# Fitting a nanobody to the mixed strand surface of a DUF7718 protein

The site on this bacterial DUF7718 domain-containing protein posed a problem of mixed chemistry. Its strands set aromatic and aliphatic side chains beside amides and arginines, so a binder had to cover greasy surface without stranding polar groups.

Target sequence: MEYKSYVHMLTPTDRKRYQHLREGKKISGFVVQYETKIGDKWYPVVRYDTAHGVAHKDVLNHRGLREKVMLGEMDYKEALNLADVDIRENWTSYRAQFLRRMGKSTTPP

Starting nanobody: QVQLQESGGGLVQPGGSLRLSCAASGSTFEDSALGWYRQPPGKQREWVATILFAGITKYADSVKGRFAISRDNAKNTVYLQMNDLKPEDTAVYYCNADVNGEESWGQGTQVTVSS

The two are predicted to dock like this:
Amino acid sequence: MEYKSYVHMLTPTDRKRYQHLREGKKISGFVVQYETKIGDKWYPVVRYDTAHGVAHKDVLNHRGLREKVMLGEMDYKEALNLADVDIRENWTSYRAQFLRRMGKSTTPP
Amino acid sequence: QVQLQESGGGLVQPGGSLRLSCAASGSTFEDSALGWYRQPPGKQREWVATILFAGITKYADSVKGRFAISRDNAKNTVYLQMNDLKPEDTAVYYCNADVNGEESWGQGTQVTVSS
């Protein structure tokens, strides 16, 4: 069993966190999360993970409330690639939605 | 770079329990994938357990159901709870962290399971 961890900074206040477990050629678990920094705190915005034995996606608000998005039947290698591409291409849209929801709450960071 | 220090090893009878701790120093603990490895006498180091952020855990088959890995980010500490210990669990146990492909290892703590 091998595990790897990466942090990729998109901007000084936006990052992708990536961790995976590999057993030979097989990915046996992963988590990929886009985060944005507001004040001194990093907030998770979008997470893909295998915590329940299948790959799934969560979109989060500033209070940590999750909106689950089903990915369908997908092996973990495909799901990991999807997560990487989705975050790389769409993180600014996810951030905009996150900030819009946070602004309606008026809770300061 | 994370610096790691294990503690909690010792001599225990078969069927007993120990809790290993691994204290980390450095600003990247929350970014780390964390795990435990062990090196039995005269054998190669082998993987024991891993914890990812979001609470994903995996275990070697030989320890599944007996060992539990956990982490406390507020204390920068990872734990290995070892129950129902057997003589074959005798080893030096190492804490390991990986951040961006850069591994850090603790110095190890001895666990001896003997009557």
């Amino acid at each position: 069993m091998e595990y790897k961890s990466y942090v990729h900074m998109l901007t000084p206040t936006d990052r992708k966190r990536y961790q995976h477990l590999r057993e030979g050629k097989k990915i046996s678990g992963f988590v990929v999360q886009y985060e944005t920094k507001i004040g001194d705190k990093w907030y998770p915005v979008v997470r893909y993970d295998t915590a329940h034995g299948v790959a799934h996606k969560d979109v989060l608000n500033h209070r940590g409330l999750r909106e689950k998005v089903m990915l369908g039947e997908m092996d973990y290698k495909e799901a990991l690639n999807l997560a990487d591409v989705d975050i790389r291409e769409n993180w600014t849209s996810y951030r905009a939605q996150f900030l819009r929801r946070m602004g309606k709450s008026t809770t300061p960071p | 770079q994370v610096q790691l220090q294990e503690s909690g090893g010792g001599l225990v009878q078969p069927g007993g329990s120990l809790r290993l701790s691994c204290a980390a120093s450095g600003s990247t603990f929350e970014d780390s994938a964390l795990g435990w490895y062990r090196q039995p006498p005269g054998k190669q180091r082998e993987w024991v357990a891993t914890i990812l952020f979001a609470g994903i855990t995996k275990y070697a088959d030989s320890v599944k159901g007996r060992f539990a890995i956990s982490r406390d980010n507020a204390k920068n500490t990872v734990y290995l709870q070892m129950n129902d210990l057997k003589p074959e669990d005798t080893a030096v146990y190492y804490c390991n962290a990986d951040v961006n492909g850069e591994e850090s290892w603790g110095q190890g703590t001895q666990v001896t399971v003997s009557s």

Residues are numbered sequentially along each chain, not by an antibody scheme. All structures and binding effects here came from computation, and none was measured. Each trial applied swaps to the reference, meaning the best binder so far, and was judged against it.

At the start, the binder's CDR1 met the target's S5, R15, R17 and Q19. CDR2 reached across L21, V31 and R47, CDR3 ran alongside Y3 to V7, and the framework touched M1 and Y3.

## 1. T50I/F53Y

Bearing T50I/F53Y, the binder was predicted to bind less strongly. In its CDR2, T50 had rested against the target's Y3 and L21, and F53 against R17, Q19, V31 and Q33. Both swaps added bulk, but the variant could not be placed reliably, and neither could be blamed individually.

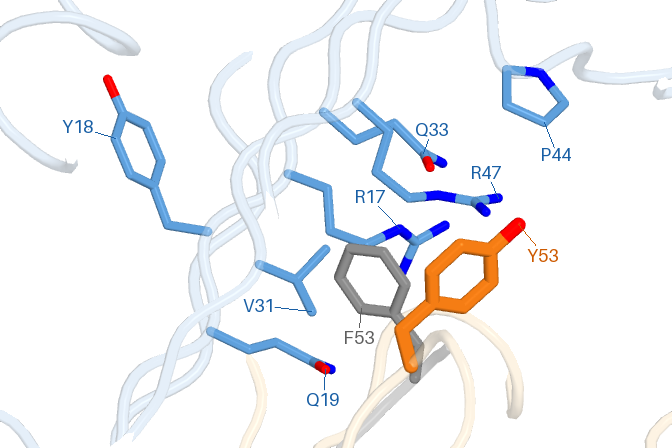
F53Y near the target's R17, Q19, V31 and Q33, with the old side chain gray, the new one orange and target residues blue. Throughout, dashed lines are the polar contacts of just the one model drawn; some don't hold up in repeat predictions, and the text doesn't count them.

## 2. T50V

T50V probably left the binder holding the target more tightly, by the prediction, and became the reference. Valine kept threonine's contacts with the target's Y3 and L21 while trading a hydroxyl for a methyl, which plausibly suited those hydrophobic neighbors. Elsewhere, the binder's D98 gained a salt bridge to the target's K4, and its Y37 a hydrogen bond to the M1 backbone.

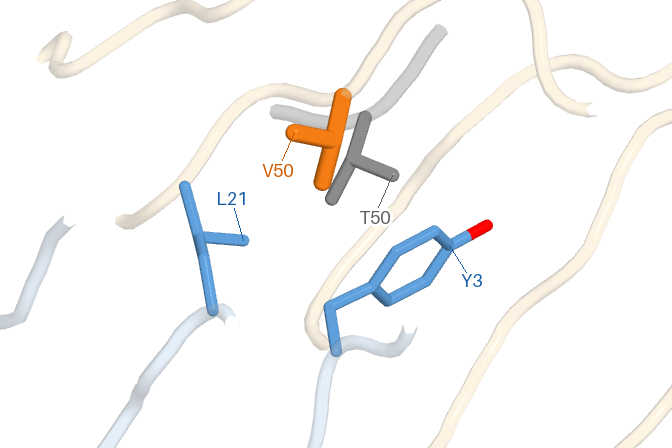
T50V beside the target's Y3 and L21.

## 3. F53L/V99F

F53L/V99F was a predicted improvement, and both swaps were carried forward. The binder's L53 kept a backbone hydrogen bond to the target's Q19 and contact with V31, but covered less than phenylalanine had. In CDR3, V99 had only grazed the target's S5, whereas F99 lay along S5, Y6 and V7. That broader coverage may have outweighed a few lost CDR1 contacts, though the two swaps were not separated.

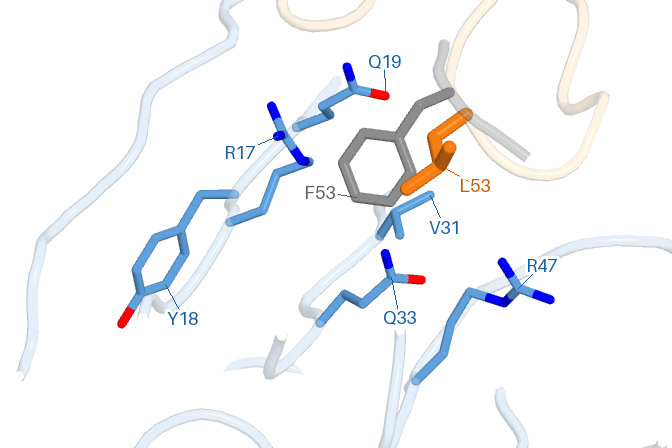
F53L among the target's R17, Q19, V31 and Q33.

## 4. D31E/L52K/A54L

D31E/L52K/A54L gave a far worse binder in the model. The binder's D31 had formed a salt bridge with the target's R17, L52 had leaned on Q19 and L21, and A54 had touched R47. No dependable pose emerged. Putting lysine's charge against L21 was one plausible cost, but the longer acid or the bulkier residue 54 could also have contributed.

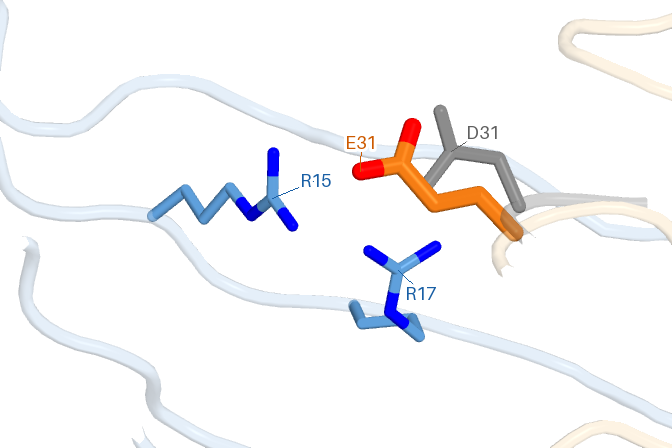
D31E, laid onto the earlier design's pose, near the target's R15 and R17.

## 5. A33E/D98M

A33E/D98M was computed to make binding much worse. The binder's small A33 had sat against the target's Y3, while D98 had paired with K4 and hydrogen-bonded to the S5 backbone. The variant's position was uncertain, but chemically the swaps put a charge beside an aromatic ring and removed one that had a partner. Either could have hurt.

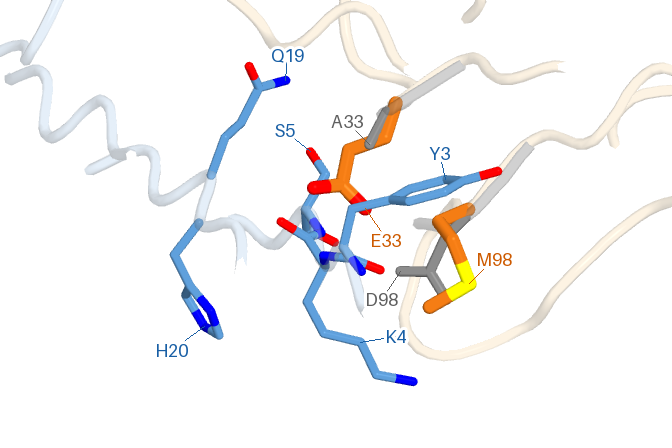
A33E/D98M, laid onto the earlier design's pose, around the target's Y3, K4 and S5.

## 6. N96S

With N96S in CDR3, the binder was expected to bind less strongly. Serine still hydrogen-bonded to the target's Y3, as asparagine had, and the binder's D31 gained contact with V7. These contacts did not explain the loss, although the shorter side chain may have made a poorer bond.

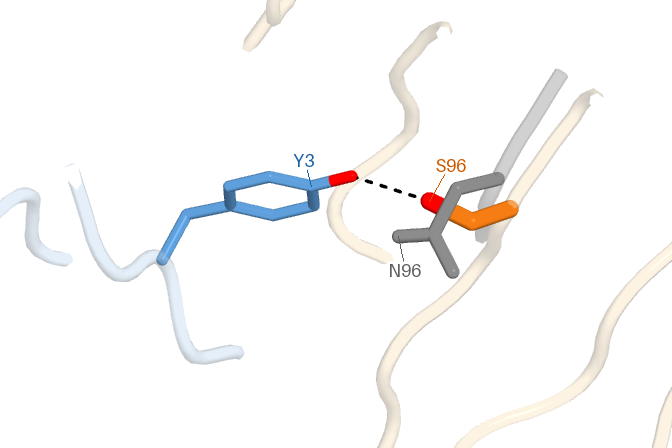
N96S beside the target's Y3.

## 7. L52N/L53W/D98I

L52N/L53W/D98I left the binder holding on far less tightly in the prediction. Its leucines had covered the target's Q19, L21 and V31, and D98 had engaged K4 and S5. The variant found no convincing placement. Lost hydrophobic surface, tryptophan's bulk and the missing carboxylate were all possible causes.

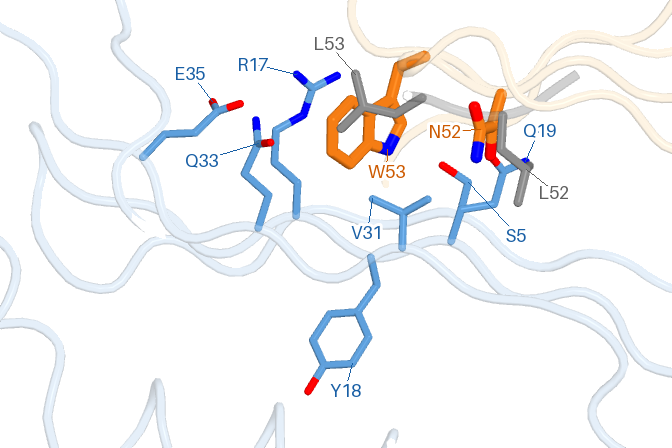
L53W and L52N near the target's R17, Q19, V31 and Q33.

## 8. F99Y

F99Y was likely a setback for predicted binding. The binder's F99 had spanned the target's S5, Y6 and V7, but tyrosine retained only V7. The added hydroxyl may have shifted the ring off the strand, and small gains elsewhere, including contact between the binder's L52 and the target's V31, did not compensate.

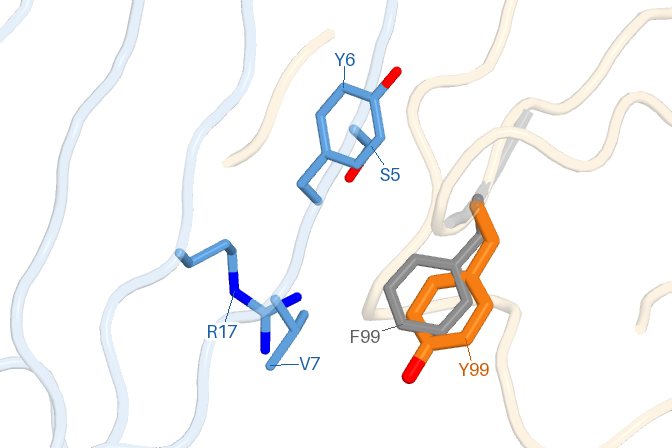
F99Y alongside the target's S5, Y6, V7 and R17.

## 9. V50I

V50I produced a worse binder in the model. Isoleucine touched the same target residues, Y3 and L21, and the binder's D31 even gained a salt bridge to R15. Since valine had beaten both the similarly sized threonine and the larger isoleucine, this spot appeared to prefer a nonpolar group with no extra carbon.

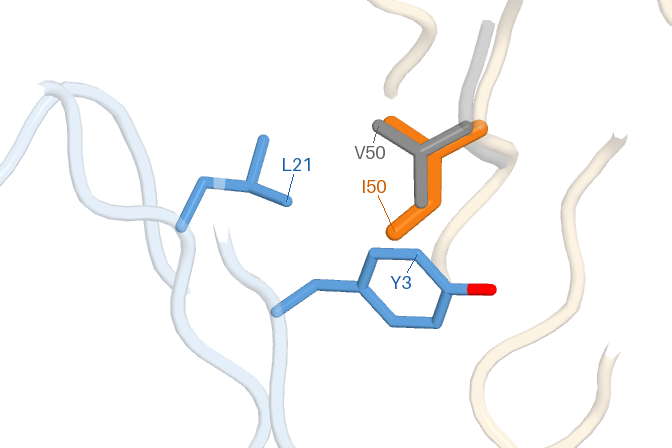
V50I against the target's Y3 and L21.

## 10. L53R

L53R made the binder's computed binding far worse. Arginine preserved the backbone hydrogen bond to the target's Q19, but left V31 and lay against Q19 and R17, bringing two positive charges close together. Repulsion was the likely cause at a position where uncharged phenylalanine and leucine had both been accommodated.

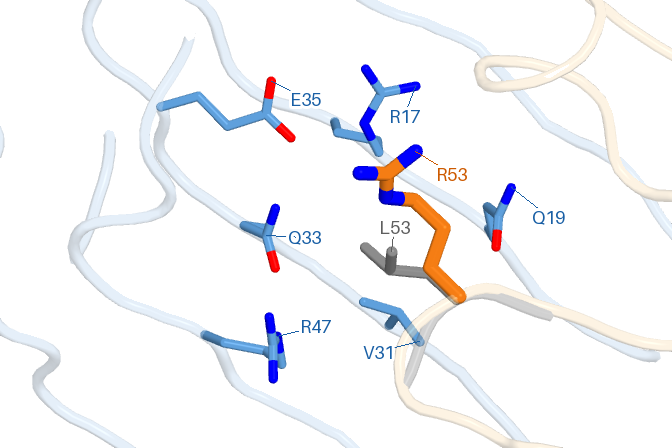
L53R near the target's R17, Q19, V31 and R47.

## 11. D31S

Carrying D31S, the binder was predicted to bind less strongly. Serine kept the backbone hydrogen bond to the target's S5 but lost the salt bridge to R17, and the binder's F99 slipped off Y6. A new backbone hydrogen bond from the binder's E30 to R17 apparently could not replace direct engagement by side chain 31.

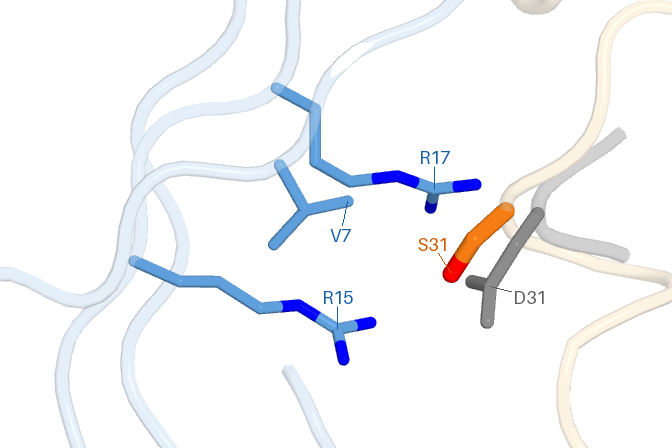
D31S near the target's V7, R15 and R17.

## 12. A54Y

A54Y probably tightened the binder's modelled hold, and it joined the reference. Alanine at this CDR2 position had touched only the target's R47. Tyrosine lay against both V31 and R47 and hydrogen-bonded to Q33 and R47, so a ring with a polar tip seemed well matched to this mixed patch. The gain came even though the binder's L53 lost contact with V31 and its K58 lost a hydrogen bond to the target's S28.

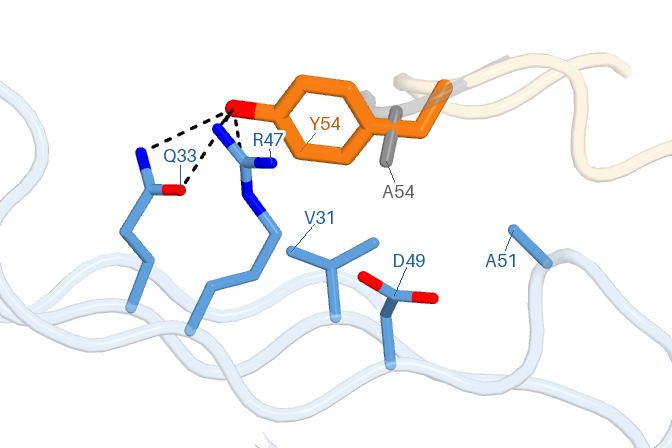
A54Y among the target's V31, Q33, R47 and D49.

## 13. V50T/Y54A/E102R

V50T/Y54A/E102R was a large predicted setback. The binder's T50 returned a hydroxyl to the target's Y3 and L21, while A54 kept only R47, giving up V31 and tyrosine's hydrogen bonds. The binder's residue 102 had no lasting target contact with either charge. Undoing two earlier gains seemed a sufficient explanation, although E102R's share was unknown.

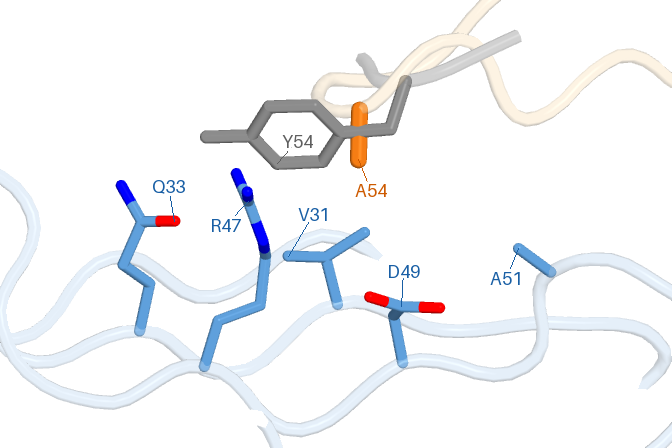
Y54A near the target's V31, Q33 and R47.

## 14. A33T/F99Y

A33T/F99Y yielded a much poorer binder by the computation. The binder's T33 stayed against the target's Y3 and added a hydrogen bond to the K4 backbone, while Y99 again lost S5 and Y6. The drop exceeded that from F99Y alone, hinting that threonine also cost something despite its new bond, though the reference had changed in between.

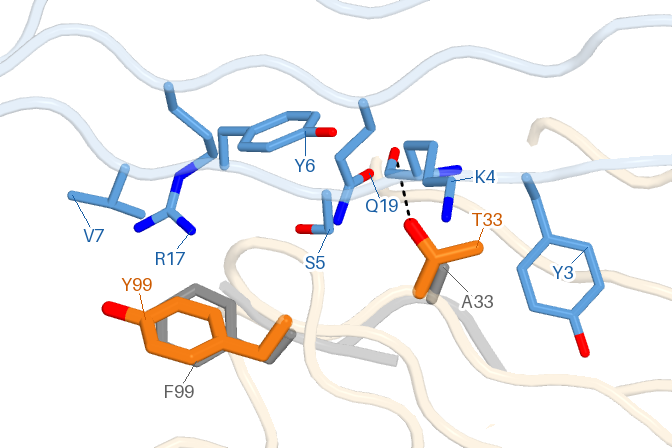
A33T/F99Y along the target's Y3, K4, S5, Y6 and V7.

## 15. D31H

D31H made little difference to predicted binding and was not kept. Histidine retained the backbone bond to the target's S5 and replaced the salt bridge to R17 with a hydrogen bond, while the binder's L53 also came against R17. Taken with D31S, this suggested that engaging R17 mattered more than carrying a negative charge.

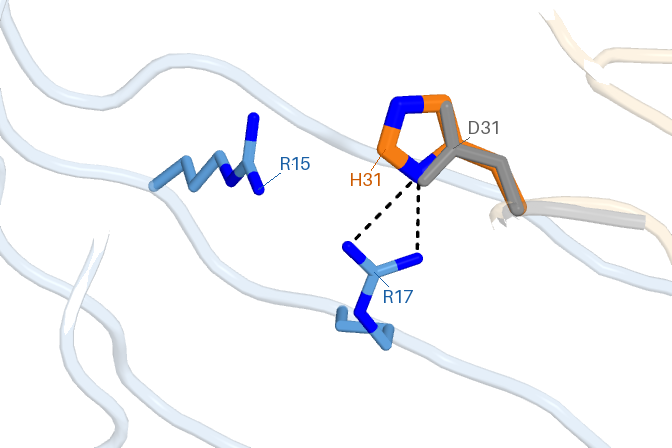
D31H beside the target's R15 and R17.

## 16. S32Y/L34F/E102R

Bearing S32Y/L34F/E102R, the binder was expected to bind more strongly, and all three swaps entered the reference. Before and after, its CDR1 residue 32 only brushed the target's S5 and Q19, residue 34 scarcely reached Y3, and CDR3 residue 102 made no persistent contact. The contacts did not explain the gain. The larger rings might have steadied CDR1, but no swap was tested alone.

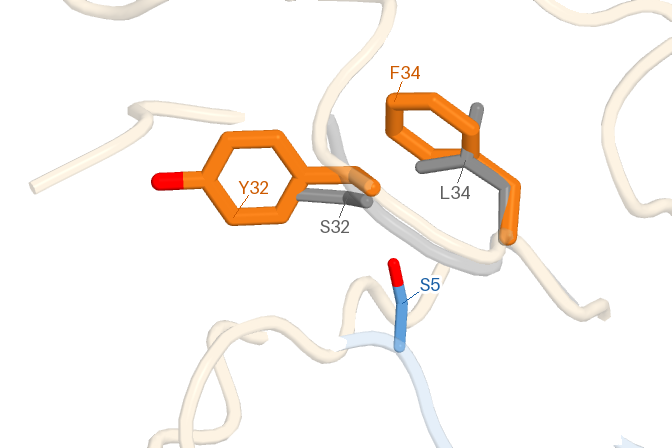
S32Y/L34F near the target's S5.

## 17. V50I/L52R/N96T

V50I/L52R/N96T left the modelled grip far looser. The binder's V50 had touched the target's Y3 and L21, L52 had covered Q19, H20 and L21, and N96 had hydrogen-bonded to Y3. The variant had no trustworthy pose. V50I had already been unfavorable alone, and arginine beside L21 may have added to the damage, as might the shorter residue 96.

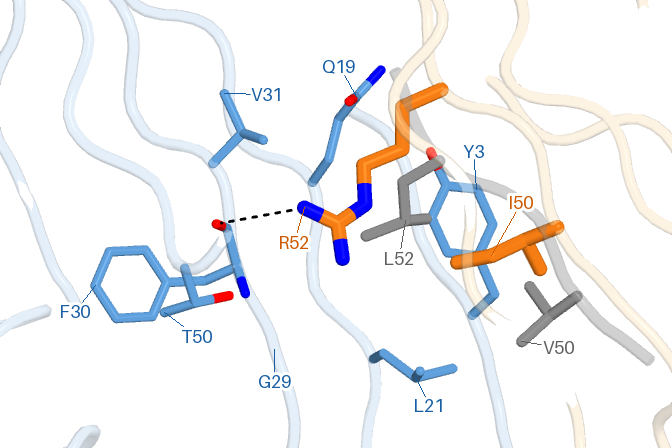
L52R and V50I near the target's Y3, Q19, L21 and V31.

## 18. Y54A

Y54A was a predicted setback, so tyrosine stayed. The binder's A54 touched the target's R47 and D49 but lost V31 and the hydrogen bonds to Q33 and R47. This single reversal supported the view that tyrosine contributed in its own right.

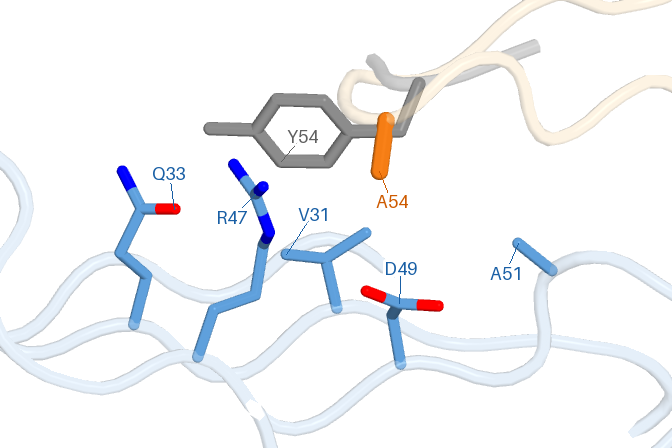
Y54A beside the target's V31, Q33, R47 and D49.

## The resulting design

The best design came from trial 16 and carried S32Y/L34F/T50V/F53L/A54Y/V99F/E102R. It was predicted to bind far better than the starting nanobody, with a confidently modelled interface.

Final nanobody: QVQLQESGGGLVQPGGSLRLSCAASGSTFEDYAFGWYRQPPGKQREWVAVILLYGITKYADSVKGRFAISRDNAKNTVYLQMNDLKPEDTAVYYCNADFNGRESWGQGTQVTVSS

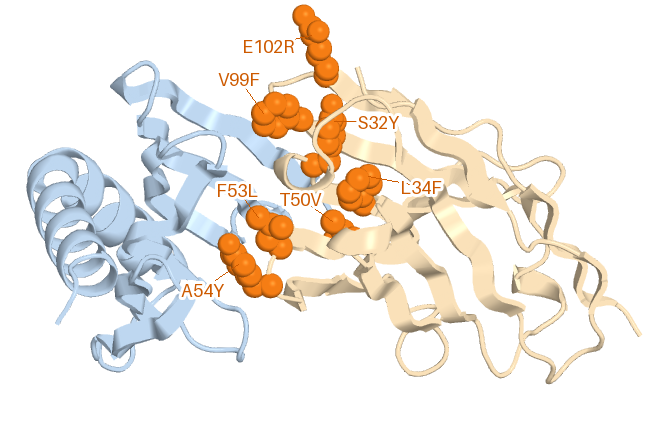
The final complex, with the target pale blue, the binder pale orange and side chains that differ from the start as orange spheres.

## What this target wants from a binder

The predictions favored closely fitted side chains at three binder positions. Valine at 50 suited the target's Y3 and L21 better than threonine or isoleucine. Tyrosine at 54 covered V31 and R47 while hydrogen-bonding to Q33 and R47. Phenylalanine at 99 spanned S5 to V7, where tyrosine fell short.

They also favored polar anchors on the binder: aspartate or histidine at 31 to engage the target's R17, and asparagine over serine at 96 to meet Y3. The binder's N100 paired with the target's S5 backbone, and its framework Y37 and W47 covered Y3 and M1, though none of these was varied.

Keeping the binder's A33 small, L52 hydrophobic and D98 acidic looked prudent, but those positions were changed only in combinations. The Y32/F34/R102 group helped as a set, for reasons that remained unclear. The predictions argued against arginine at binder position 53, beside the target's R17, and against adding a hydroxyl or extra bulk where a nonpolar side chain already fitted.